A tyrosine is the only aromatic residue on a patch of the target, an IPT/TIG domain-containing protein, where strands and short loops also present a leucine, an arginine and many small side chains. The binder is a nanobody of 117 residues, numbered sequentially along its chain rather than by an antibody scheme. None of these nanobodies has been made or assayed; structures and binding effects alike are predictions.

The target sequence is: MALSLIMLLGLVSPASAQSEIAAPVVNSVTPTSGPTAGGALVYISGSGFSHAQPTGAVKIGATNATYTIRSDTQITATAPANAAGTYDITVTTPGGTSVTSAADQYTYVAPPMVSSFSPSAGPTTAGRR

The starting nanobody is: QVQLQESGGGLVQAGGSLRLSCKASGITLSDYVSTWYRQAPGKERELVALIYNEDEINTVDSVKGRFTISRDNVQNTVYLEMNNLKPEDTAVYYCNALGFYTGEEYWGQGTQVTVSS

Co-folded model of the target and the binder:
Amino acid sequence: MALSLIMLLGLVSPASAQSEIAAPVVNSVTPTSGPTAGGALVYISGSGFSHAQPTGAVKIGATNATYTIRSDTQITATAPANAAGTYDITVTTPGGTSVTSAADQYTYVAPPMVSSFSPSAGPTTAGRR
Amino acid sequence: QVQLQESGGGLVQAGGSLRLSCKASGITLSDYVSTWYRQAPGKERELVALIYNEDEINTVDSVKGRFTISRDNVQNTVYLEMNNLKPEDTAVYYCNALGFYTGEEYWGQGTQVTVSS
């Protein structure tokens, strides 16, 4: 009984075995937040990163980050400046752009007001230039 | 001048525990992301865990719940607590420091961890 069914199913070609290049996946980002001015280092963990172009493959929201591909599973990026808010980090390779998820989110936080403690020696009016 | 010195590796039975230490000199670790990598024979070096600050830690899924990274900024030392060790954890473990804004990167020489079955 099962033998006949298996033989029929066994005739289905298993997809010509063409390995479609899968899009990369972002599994986590660390840290998950940073200043709106950017400049902080961000570790991006996932898979499928090896074929990313040397520039333009990593975005936070719509803004390009600078980055280094460390391995197929790790990218280190410098967060660009961005408006306050939560953005997806995406990685693009010839296999496509990573599907967004909660795991790829990076939050830009406006800097806090410096409140009770004066700067060390610098003038507090430096913004007057 | 800058040195990252790993210690605490060795031979351990499966199910056992080890604590790796990475003592830094010539830099202040609180200015750096501290990372543990490992490399098994014939494999790429892979990130295991990182600590940005006490609230920003990432540990890869294969060791999550078993390995814990921490840092003592007074001792200028990063640790990897490894519990419930498995033979597939056998590797040379490397300490790494990468500057938040500078991109300066330093590596230790590595410490061998061998987990017998």

Each mutant is compared with the baseline, the best design up to that point. Initially this is the starting nanobody, which cannot be placed reliably on the target.

It seems from the prediction that the N58F mutant binds less strongly than the baseline. The swap replaces a small polar amide in CDR2 with an aromatic ring. Neither design has a dependable pose, so contacts cannot explain the loss.

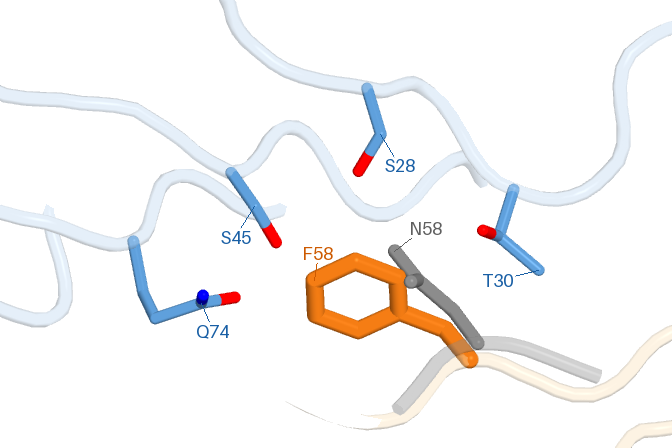
The binder's N58F swap, with the old side chain in gray, the new one in orange, and target Ser28, Thr30, Ser45 and Gln74 in blue. The close-ups each come from a single predicted structure, whose polar contacts are dashed; a bond that most other predictions lack is treated as absent in the text.

N96M+Y101R in the binder is expected to lower affinity. Within CDR3, an amide becomes a thioether and an aromatic ring becomes a cation. The binding mode stays uncertain, and the effects of the two swaps cannot be separated.

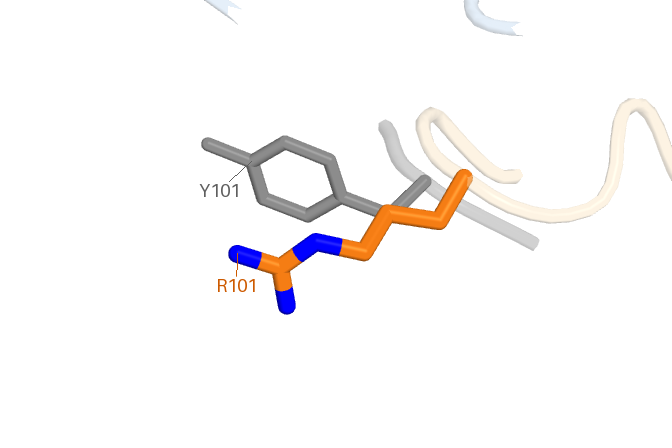
Y101R, with the old binder laid onto the new pose and no target residue near enough to draw.

The Y101S mutant shows reduced binding in the model. Serine keeps a hydroxyl at this CDR3 position but gives up the ring, and there is no trustworthy interface against which to interpret the change.

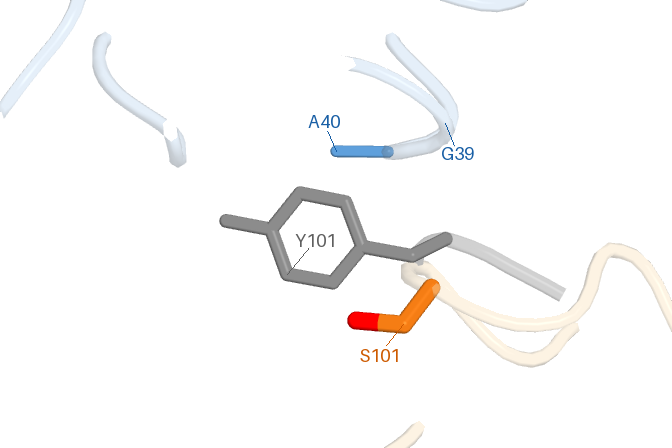
Y101S beside target Gly39 and Ala40, with the old binder laid onto the new pose.

In the E105W mutant, predicted recognition of the target is poorer than in the baseline. A bulky indole in place of a CDR3 carboxylate leaves the nanobody's placement unresolved.

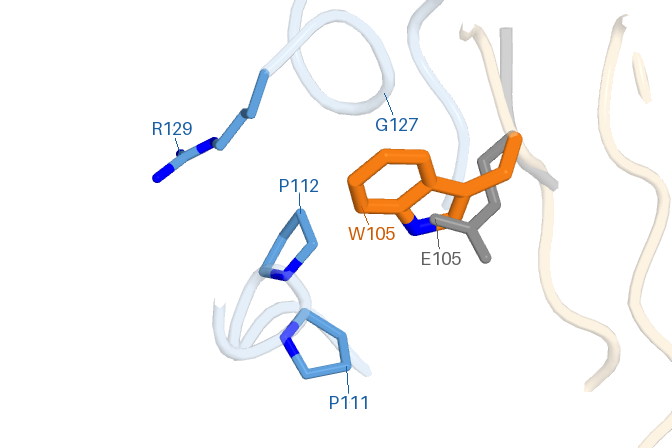
E105W with target Pro111, Pro112, Gly127 and Arg129, the old binder superposed on the new pose.

The I57V+N58G mutant appears, as modelled, to bind less strongly than the baseline. Both swaps trim CDR2 side chains, and glycine also frees the backbone. Without a settled pose, the cause remains open.

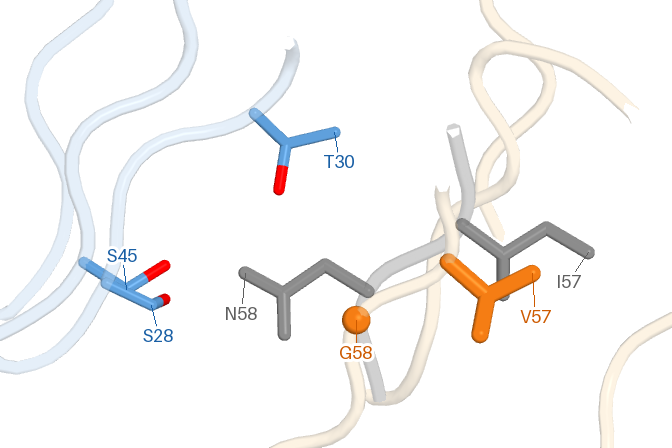
I57V+N58G near target Ser28, Thr30 and Ser45.

E105K is expected to weaken affinity for the target. Reversing this CDR3 charge yields no credible complex, so the loss cannot be traced to any particular charge on the target.

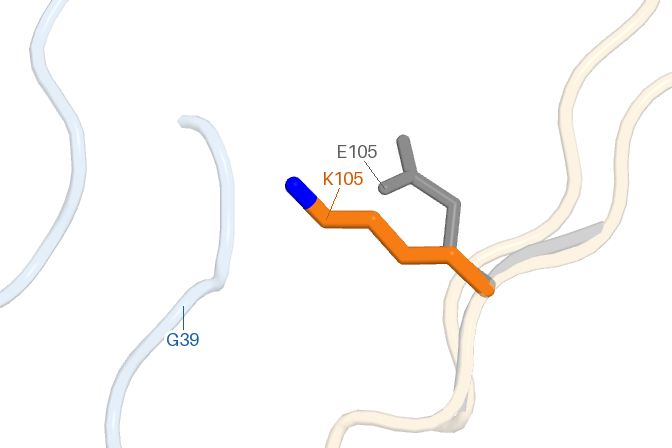
E105K and target Gly39, with the old binder laid onto the new pose.

The L50A mutant shows lower computed binding. It removes most of a hydrophobic side chain from CDR2, and the orientation is again undetermined. The starting sequence remains the baseline.

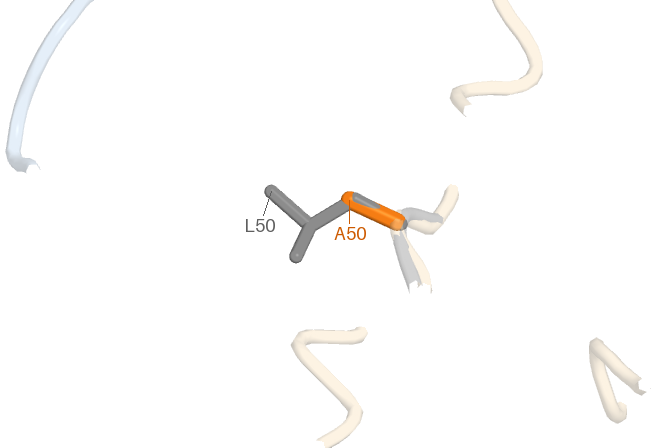
L50A, with the old binder superposed on the new pose and no target residue within drawing range.

In the F100S mutant, predicted recognition is greatly improved over the baseline. The nanobody now takes up a defined position, in which the backbone of Ser100 in CDR3 hydrogen-bonds to the backbone of target Leu41. Nearby, binder Leu98 rests against target Leu41 and Tyr43, and binder Glu105 forms a salt bridge with target Arg70.

Because the bond at position 100 uses only main-chain atoms, the benefit probably comes from losing the phenyl ring more than from gaining a hydroxyl. The ring may obstruct the close approach to the target strand, or favor another loop conformation. F100S is carried forward.

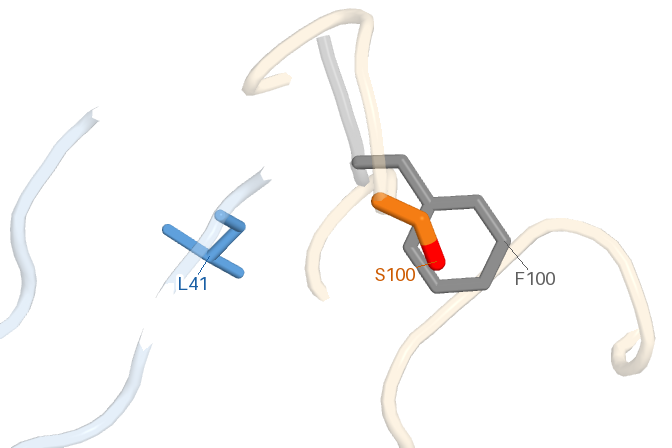
F100S next to target Leu41.

It seems that the L98E+S100Q mutant binds more strongly than the baseline in the prediction. In CDR3, Glu98 preserves the contact that leucine makes with target Leu41, exchanges packing against target Tyr43 for a hydrogen bond, and adds a salt bridge to target Arg70. Glutamate suits this mixed surface, since its methylenes can lie against a leucine while its carboxylate meets a hydroxyl and a guanidinium.

Binder Gln100 retains the main-chain bond to target Leu41, which therefore does not require serine, and binder Tyr52 gains contact with the same leucine. The new polar interactions are a plausible source of the gain, but neither swap is tested alone. Both enter the baseline.

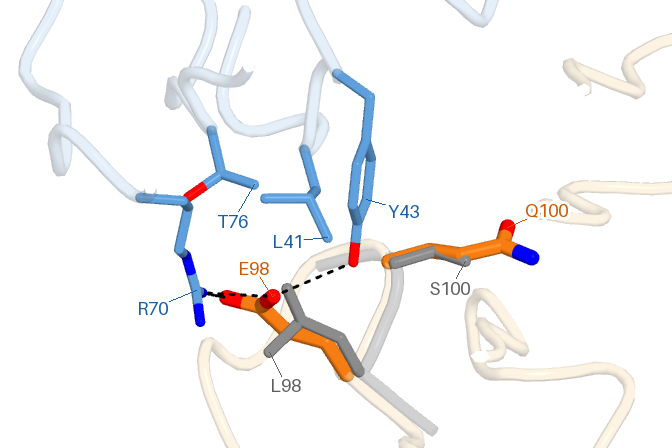
L98E+S100Q among target Leu41, Tyr43, Arg70 and Thr76.

E105M is expected to raise affinity for the target. Binder Glu105 in CDR3 is salt-bridged to target Arg70, whereas methionine only grazes it, so the contacts alone do not explain the improvement. One possibility is that, with binder Glu98 already engaging the arginine, another carboxylate costs more in desolvation and repulsion than it returns. The losses with tryptophan and lysine arise in a background lacking Glu98, and caution against assuming that any replacement would do. Met105 is kept.

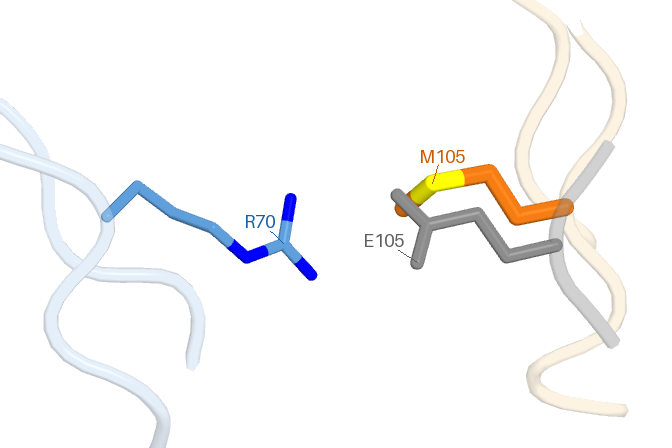
E105M beside target Arg70.

The Y52R mutant shows sharply reduced binding in the model. In the baseline, Tyr52 of CDR2 lies against target Pro31 and hydrogen-bonds to the backbone of target Leu41; with arginine, the complex is no longer reliably defined. Aromatic rings pair well with proline, and a flexible cation presumably cannot reproduce a rigid ring that also holds a hydroxyl in position. Tyr52 stays.

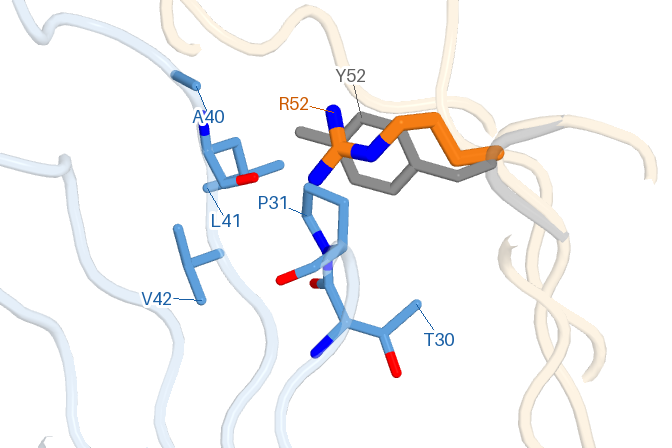
Y52R laid onto the earlier design's pose, with target Thr30, Pro31, Ala40, Leu41 and Val42.

In the L50Y mutant, computed recognition is much poorer than in the baseline. Binder Leu50 sits against target Thr30 and Tyr43, and tyrosine keeps these contacts while adding a hydrogen bond to Thr30. The contacts thus fail to account for the loss, although the larger ring may crowd the interface. Together with the earlier loss for alanine, in a design without a defined pose, this tentatively suggests a preference for a medium-sized aliphatic residue. Leu50 is retained.

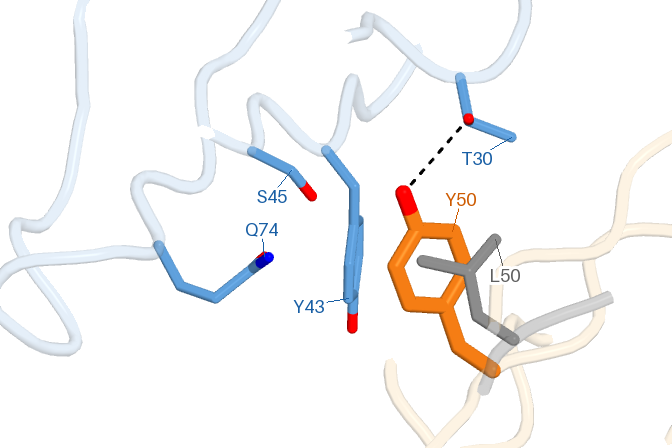
L50Y with target Thr30, Tyr43, Ser45 and Gln74.

The Y101R mutant appears, by prediction, to bind far less strongly than the baseline. Binder Tyr101 covers target Pro35, Gly39 and Ala40, whereas arginine merely brushes target Gly38 and Gly39. These small, uncharged residues offer a surface for a flat ring and no countercharge for arginine, so lost packing is the likely cause. The swap is not adopted.

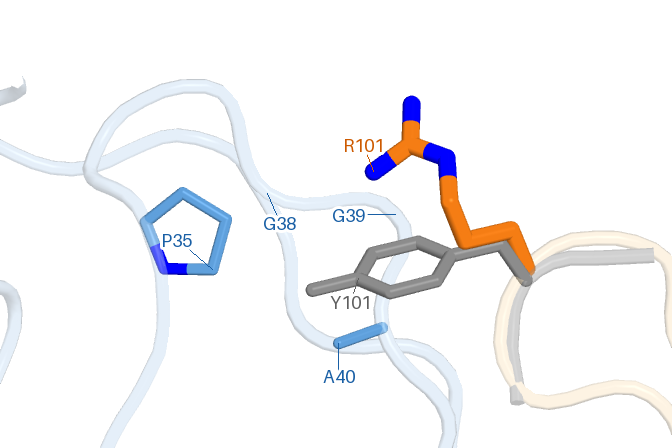
Y101R near target Pro35, Gly38, Gly39 and Ala40.

N58D+Y101A is expected to lower affinity severely. In the baseline, binder Asn58 hydrogen-bonds to target Ser28 and Ser45 while binder Tyr101 covers the patch around target Pro35; the mutant has no dependable placement. Aspartate replaces the amide's donor group with a negative charge, and alanine removes the ring. Either or both could be responsible, and neither is kept.

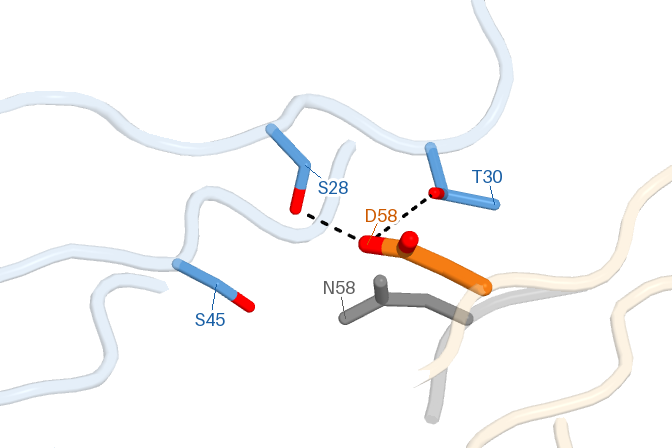
N58D with target Ser28, Thr30 and Ser45.

The E98W mutant shows greatly reduced predicted binding. Binder Glu98 engages target Leu41, Tyr43 and Arg70, but with tryptophan the pose becomes uncertain. Since leucine here supports a defined complex without a charge, the indole's bulk probably matters in addition to the missing salt bridge. Glu98 remains.

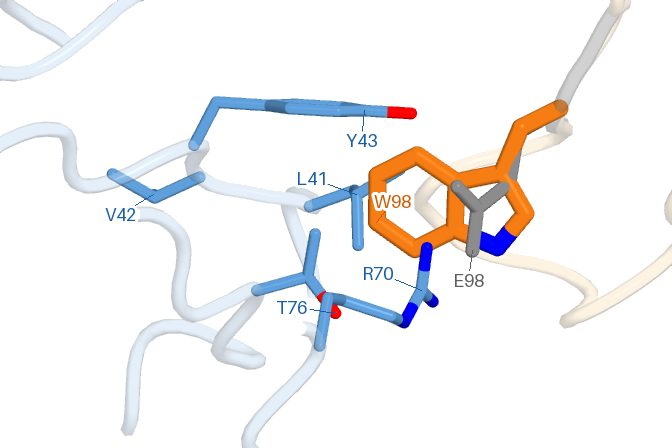
E98W laid onto the earlier design's pose, with target Leu41, Val42, Tyr43, Arg70 and Thr76.

The best design overall is L98E+F100Q+E105M, whose swaps all lie in CDR3. It is predicted to bind far better than the starting nanobody, through a confidently modelled interface.

Its sequence is: QVQLQESGGGLVQAGGSLRLSCKASGITLSDYVSTWYRQAPGKERELVALIYNEDEINTVDSVKGRFTISRDNVQNTVYLEMNNLKPEDTAVYYCNAEGQYTGEMYWGQGTQVTVSS

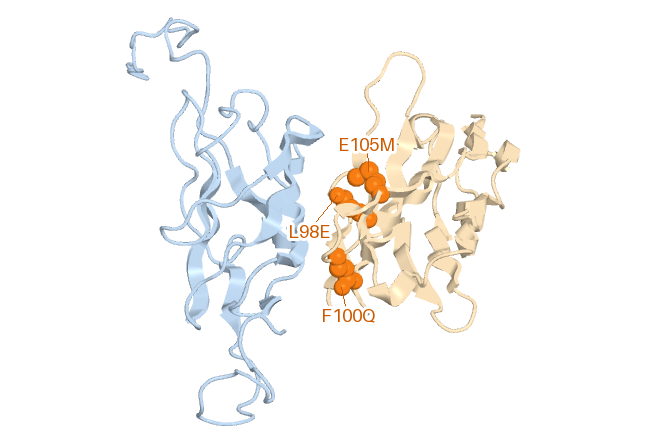
The whole final complex, with the target in pale blue, the binder in pale orange and the side chains that differ from the start as orange spheres.

Against this target, the predictions favor a CDR3 that meets target Leu41 backbone to backbone, with a polar, nonaromatic residue such as serine or glutamine at binder position 100. The preferred design pairs Gln100 with Glu98, which reaches target Leu41, Tyr43 and Arg70, and in that setting methionine is favored over glutamate at binder position 105. Binder Tyr52 and Tyr101 supply flat rings for target Pro31 and Pro35, respectively.

Around target Tyr43, the modelled interface uses aliphatic side chains: binder Leu50, together with the untested Val33 and framework Leu47. Polar residues meet the target's hydroxyls, with binder Asn58 bonding to target Ser28 and Ser45, and binder Glu56, also untested, to target Thr32. The predictions disfavor tyrosine at binder position 50, tryptophan at 98, phenylalanine at 100, and arginine in place of Tyr52 or Tyr101. Fit appears to matter more than any added polar contact, since a design can gain a hydrogen bond and fare worse, or give up a salt bridge and fare better.